# Reading a nanobody interface with a DUF3297 protein

The target, a DUF3297 family protein from Acetobacteraceae: MTDANLPDRLSTDPSSPFHDAELLARGIGIRFRGAERTNVEEYCVSEGWVRVSLGNKVDRKGKPLTMKLTGPVEPYLREQD

The starting binder, a 121-residue nanobody: QVQLVESGGGLVQPGGSLRLSCAASGIIFSMSIAGWYRQAPGKQRELVARSYPSGRTVYADSVKGRFTISRDNDKSTVYLQMNSLKPEDTAVYYCNIIRYLIGSFGNEDSWGQGTQVTVSS

The site centers on a hydrophobic patch formed by target L10, L24, I28, I30, V40 and Y43, bordered by the charged E36, E41 and R78. The binder's CDR3 loop lies across it, while CDR1 and CDR2 reach the target loops around P14 and P64. Numbering runs sequentially along each chain and follows no antibody scheme.

All structures and binding changes here are computed, and none is confirmed by measurement. Each trial modifies the baseline, the best design so far.

## Trial 1: L101I and S104Q

Binder L101 only grazes the target, while S104 packs against target E36 and hydrogen-bonds to it and to the R37 backbone. Do L101I and S104Q improve predicted binding?

Yes, and both enter the baseline. I101 packs against target N39, while Q104 makes only glancing contacts. Isoleucine may fit this surface better, but neither mutation can be credited alone.

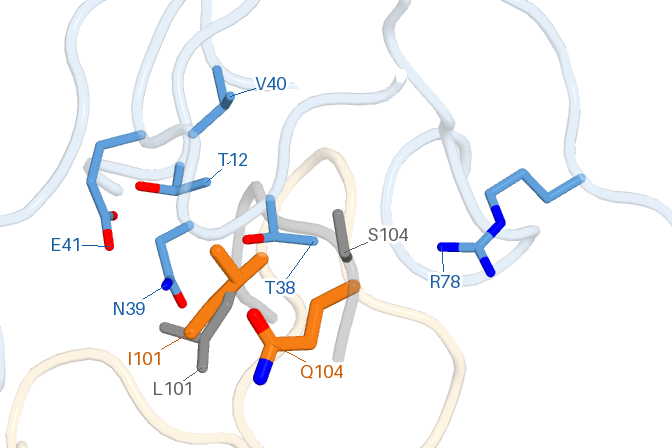
L101I and S104Q near target N39, V40 and R78, with the old binder laid onto the new pose, old side chains gray, new ones orange and target residues blue. Here and below, any dashes link polar atoms that lie close in one sampled model; the text counts only contacts that most of the models share.

## Trial 2: Y100K

Binder Y100 rests on target L24 and A25, in a helix. Is the predicted effect of Y100K on affinity enhancing, neutral or detrimental?

Strongly detrimental. The variant cannot be placed reliably on the target. A flexible, charged lysine is probably a poor substitute for a ring covering nonpolar side chains.

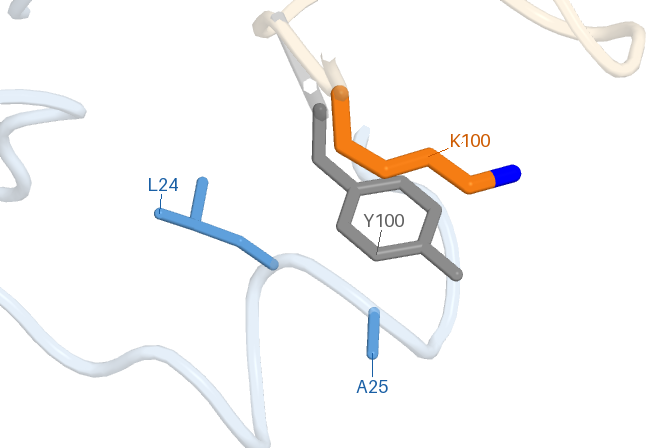
Y100K beside target L24 and A25.

## Trial 3: I101F

Binder I101 lies against target N39. Would the I101F variant be expected to bind more weakly than the baseline, or more strongly?

Much more weakly, most likely. No dependable bound arrangement emerges. The rigid phenyl ring may be too bulky for the space that isoleucine occupies.

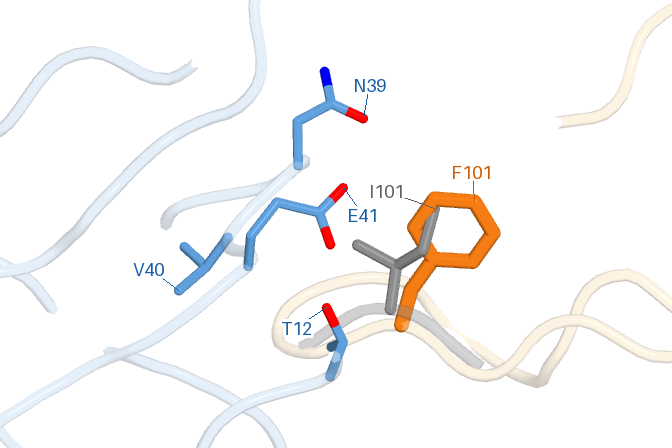
I101F among target T12, N39, V40 and E41.

## Trial 4: M31H, Y100R, I101W and G103S

Binder M31, in CDR1, touches target T12, D13, P14 and P64. In CDR3, Y100 covers target L24 and A25, I101 meets N39, and the G103 backbone hydrogen-bonds to I28 and R78. Do M31H, Y100R, I101W and G103S disrupt the modelled association?

Yes, severely, leaving no trustworthy pose. A positive charge at 100 and a large ring at 101 echo trials 2 and 3, but no single mutation can be blamed.

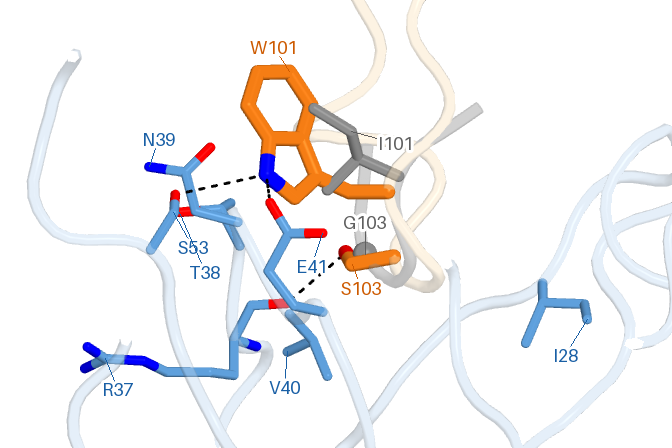
G103S and I101W near target I28, T38, N39 and E41.

## Trial 5: G103T

Binder G103 uses its backbone to hydrogen-bond with target I28 and R78. Does G103T improve predicted binding over the baseline?

No, it declines, and the binder's placement becomes uncertain. Threonine branches right beside the backbone, which may crowd this close approach to the target.

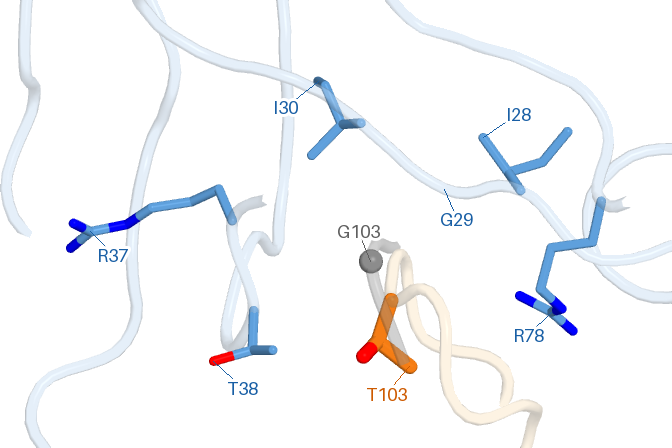
G103T near target I28, T38 and R78.

## Trial 6: R99E and Y100F

Binder R99 forms a salt bridge with target E41, and its neighbor Y100 sits on target L24 and A25. Are R99E and Y100F together enhancing, neutral or detrimental to computed affinity?

Highly detrimental, with no convincing pose. Glutamate would put a negative charge near target E41, plausibly turning attraction into repulsion, though this trial alone cannot separate the two mutations.

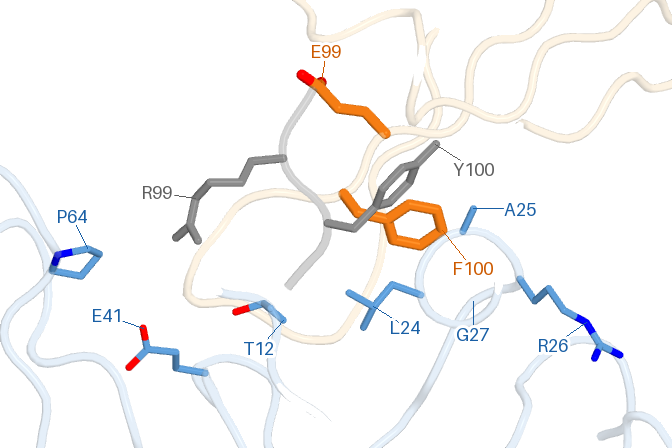
R99E and Y100F with target L24, A25 and E41.

## Trial 7: Y100F

Binder Y100 still contacts target L24 and A25. Is Y100F alone expected to make binding weaker or stronger?

Stronger, most likely, and F100 joins the baseline. The ring keeps both contacts and adds target T12 and A21. Losing the hydroxyl probably lets it settle closer against this largely nonpolar surface. The result also points to R99E as the cause of the loss in trial 6.

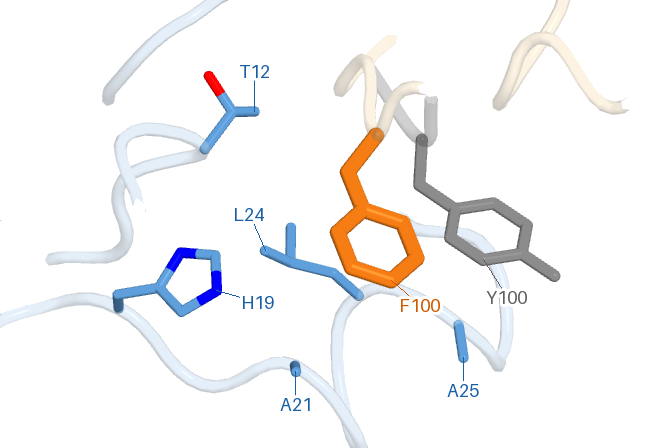
Y100F against target T12, A21, L24 and A25.

## Trial 8: R99Y

Binder R99 pairs with target E41. Does R99Y disrupt the predicted association?

Yes, greatly, and the variant has no reliable pose. Tyrosine can hydrogen-bond but carries no positive charge. Together with trial 6, this suggests that the salt bridge helps anchor CDR3.

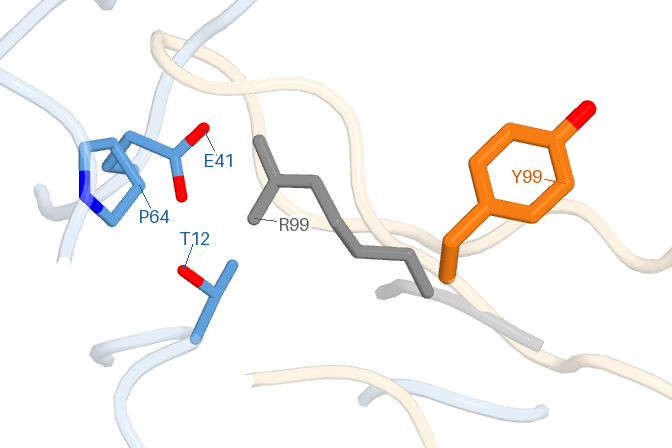
R99Y near target T12, E41 and P64, with the variant laid onto the earlier design's pose.

## Trial 9: G106R

Binder G106, in CDR3, just brushes target R78. Does the G106R version show improved binding in the prediction?

No, binding is predicted to fall sharply. R106 finds no lasting partner, and a backbone hydrogen bond that binder Q104 makes to target R37 in the current baseline disappears. Repulsion from target R78, or the loss of glycine's flexibility, could be responsible.

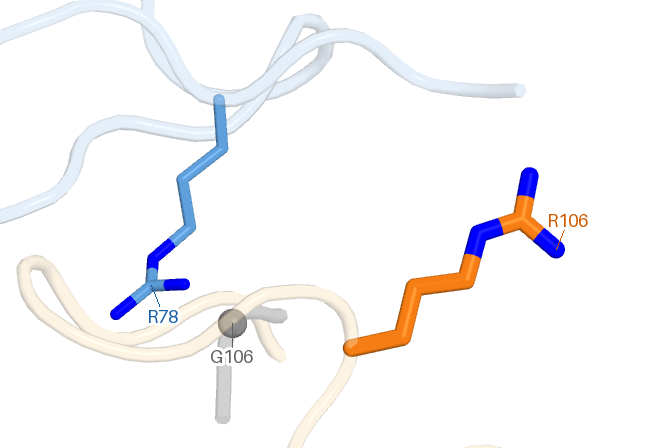
G106R and target R78.

## Trial 10: F100Y, I102R, Q104T and D109E

Binder F100 covers the target helix around L24, and I102 fills the hydrophobic patch. Binder Q104 currently contacts target E36, R37 and R78, while D109 has no steady partner. Is the modelled effect of F100Y, I102R, Q104T and D109E enhancing, neutral or detrimental?

Very detrimental, with no credible bound arrangement. Burying arginine's charge in the hydrophobic patch is the likeliest problem, although the other mutations may contribute.

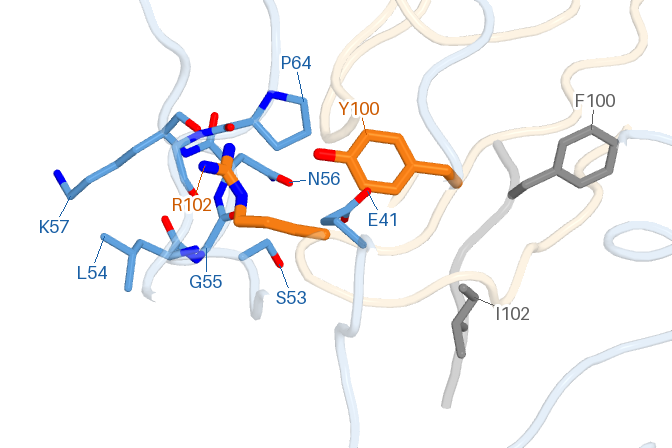
I102R and F100Y, with the variant laid onto the earlier design's pose and target E41, S53, N56 and P64 drawn.

## Trial 11: F100Y and I102L

Binder F100 touches target T12, A21, L24 and A25. Binder I102 nestles among target L10, T12, L24, I28, I30, V40 and Y43, with a backbone hydrogen bond to V40. Should F100Y with I102L be expected to bind more weakly or more strongly?

More weakly, most likely. L102 keeps those contacts and adds target E42, but Y100 loses T12 and A21. Elsewhere, binder F105 gains target G29, Y76 and R78, binder Q104 loses E36 and R37, and binder I28 loses N56. Reversing trial 7 may explain the decline, so leucine's own effect is unresolved.

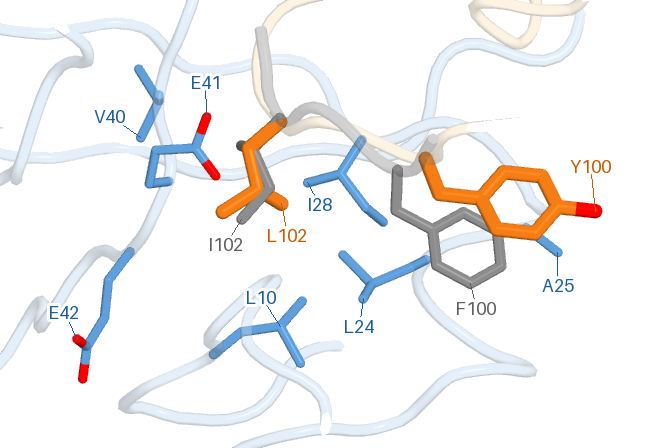
I102L and F100Y among target L10, L24, I28 and V40.

## Trial 12: I27V and I101V

Binder I27, in CDR1, skims target N56, and binder I101 presses against target N39. Do I27V and I101V disrupt the computed association?

Yes, markedly. V27 has no stable contact, while V101 still meets target N39. Binder F100, Q104 and F105 lose their packing with target A21, E36 and T38, respectively. The smaller side chains may shift how CDR3 sits, but the contacts do not fully explain so large a drop.

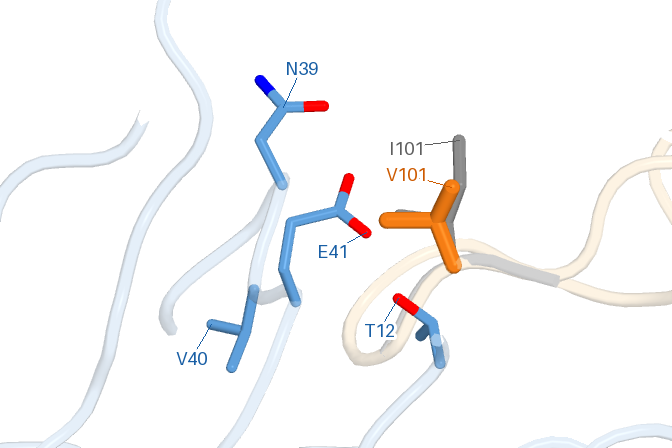
I101V beside target T12, N39, V40 and E41.

## Trial 13: G103S and G106Y

The backbone of binder G103 bonds to target I28 and R78, and binder G106 lightly touches R78. Do G103S and G106Y improve predicted binding?

No, it declines steeply, and the pose is uncertain. As in trial 9, a large residue replaces G106, which suggests that the loop needs room or flexibility there. Serine's share is not isolated.

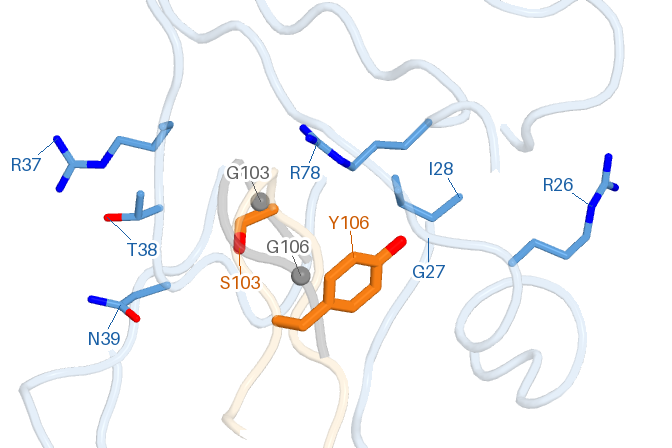
G103S and G106Y near target I28, T38 and R78.

## Trial 14: I28L, S30N, F100Y and N107R

In CDR1, binder I28 packs against target N56, V58 and P64, and S30 hydrogen-bonds to the target G62 backbone. In CDR3, F100 covers the target helix and N107 bonds to its L24 backbone. Are I28L, S30N, F100Y and N107R enhancing, neutral or detrimental to predicted affinity?

Detrimental. Binder L28 holds only target P64, N30 and R107 lose the hydrogen bonds, and Y100 gives up target T12 and A21. Binder Q104 and F105 also lose packing. Several small losses probably add up.

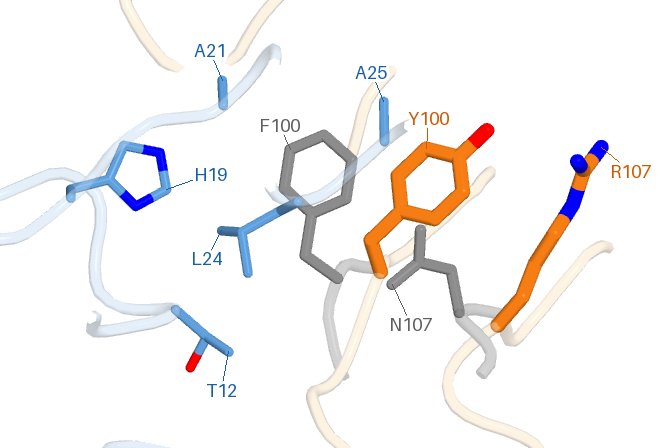
F100Y and N107R by target T12, A21, L24 and A25.

## Trial 15: S32A, I102M, G103S and F105A

Binder S32, in CDR1, has no regular target contact. Binder I102 occupies the hydrophobic patch, G103 bonds to target I28 and R78, and F105 leans on target T38. Would S32A, I102M, G103S and F105A make modelled binding weaker or stronger?

Stronger, most likely, and all four enter the baseline. M102 keeps isoleucine's contacts and adds target E41 and E42. S103 retains the backbone bond to target I28, loses the one to R78 and packs against T38. A105 only grazes target R78, and A32 still has no partner.

Flexible methionine may fill the patch more fully, while serine takes over the contact with target T38. No mutation is isolated, but serine is evidently tolerated at 103 in this setting.

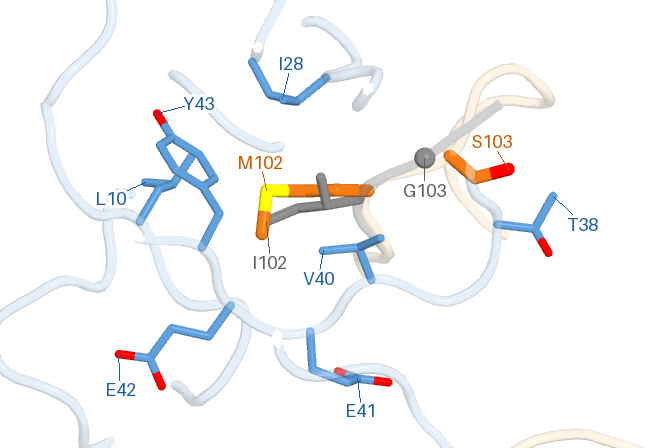
I102M and G103S among target L10, I28, T38, V40 and Y43.

## Trial 16: I28L

Binder I28 sits against target N56, V58 and P64. Does I28L alone disrupt the predicted association?

Yes, it weakens. L28 keeps target V58 and P64 but loses N56. The two side chains are the same size, so isoleucine's branching pattern probably suits this loop better.

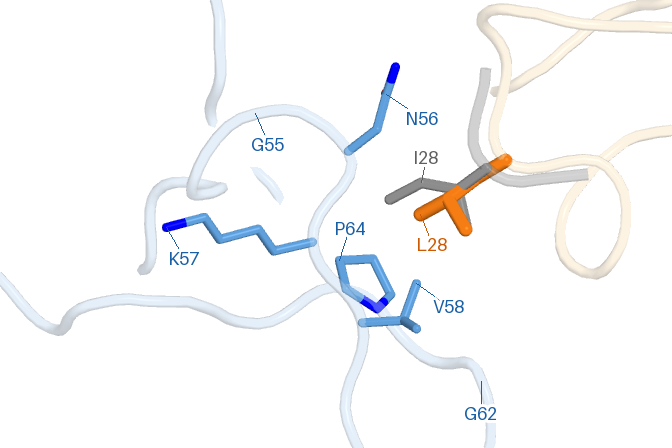
Binder mutation I28L beside target N56, V58 and P64.

## Trial 17: P53L and S103L

Binder P53, in CDR2, rests on target P14, while S103 bonds to target I28 and touches T38. Do P53L and S103L improve computed binding?

No, it drops substantially, and no reliable pose remains. Leucine might crowd position 103 or reshape CDR2, and this pairing cannot distinguish the two.

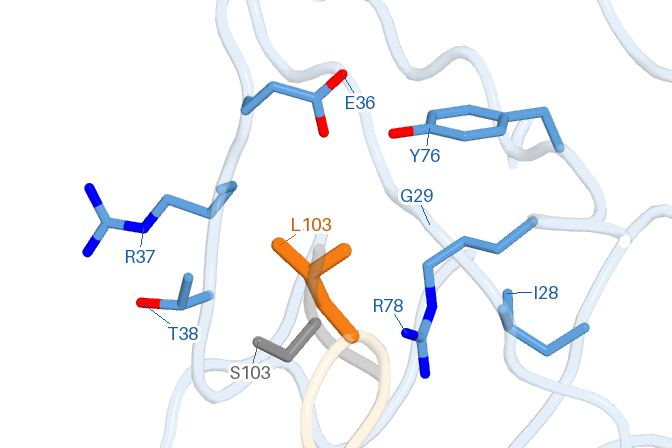
S103L near target I28, T38, Y76 and R78.

## Trial 18: S103L

Binder S103 lies against target T38, its backbone bonded to target I28. Is S103L alone predicted to be enhancing, neutral or detrimental?

Strongly detrimental, again without a dependable pose. This mutation is enough to account for trial 17, leaving the effect of P53L unknown. Taken with G103T, it suggests that only very small residues fit here.

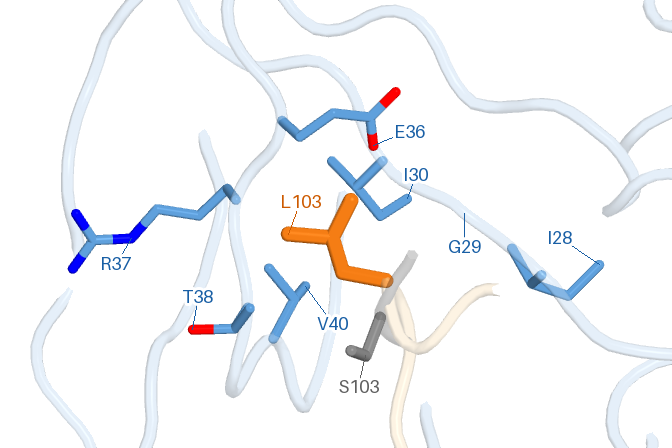
S103L among target I28, I30, T38 and V40.

## The best design and what the target wants

The best design comes from trial 15: QVQLVESGGGLVQPGGSLRLSCAASGIIFSMAIAGWYRQAPGKQRELVARSYPSGRTVYADSVKGRFTISRDNDKSTVYLQMNSLKPEDTAVYYCNIIRFIMSQAGNEDSWGQGTQVTVSS

It carries S32A, Y100F, L101I, I102M, G103S, S104Q and F105A. It is predicted to bind far better than the starting nanobody, with moderate confidence in the modelled interface.

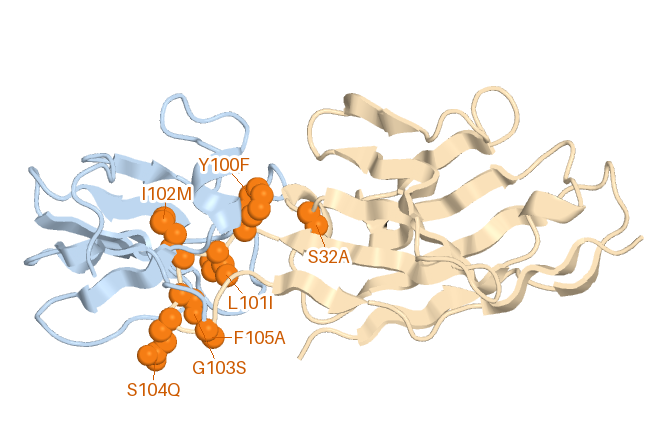
The whole final complex, with the target pale blue, the binder pale orange and side chains that differ from the start shown as orange spheres.

The predictions favor an interface carried by binder positions 99 to 103. They prefer arginine at 99 to pair with target E41, phenylalanine at 100 to cover the helix at A21, L24 and A25, and isoleucine at 101 along target N39 to E41. Position 102 suits a nonpolar side chain, methionine in the best design, that fills the hydrophobic patch while its backbone bonds to target V40. Position 103 suits glycine or serine, with its backbone bonded to target I28.

Around this core, binder I28, M31 and P53 pack against the target loops bearing P14 and P64, with isoleucine preferred to leucine at 28. Binder S30, Q104 and N107 add hydrogen bonds.

The predictions disfavor removing the positive charge at 99, adding one at 100 or probably 102, and placing a large ring at 101. They also argue against branched side chains at 103 and bulky ones at 106.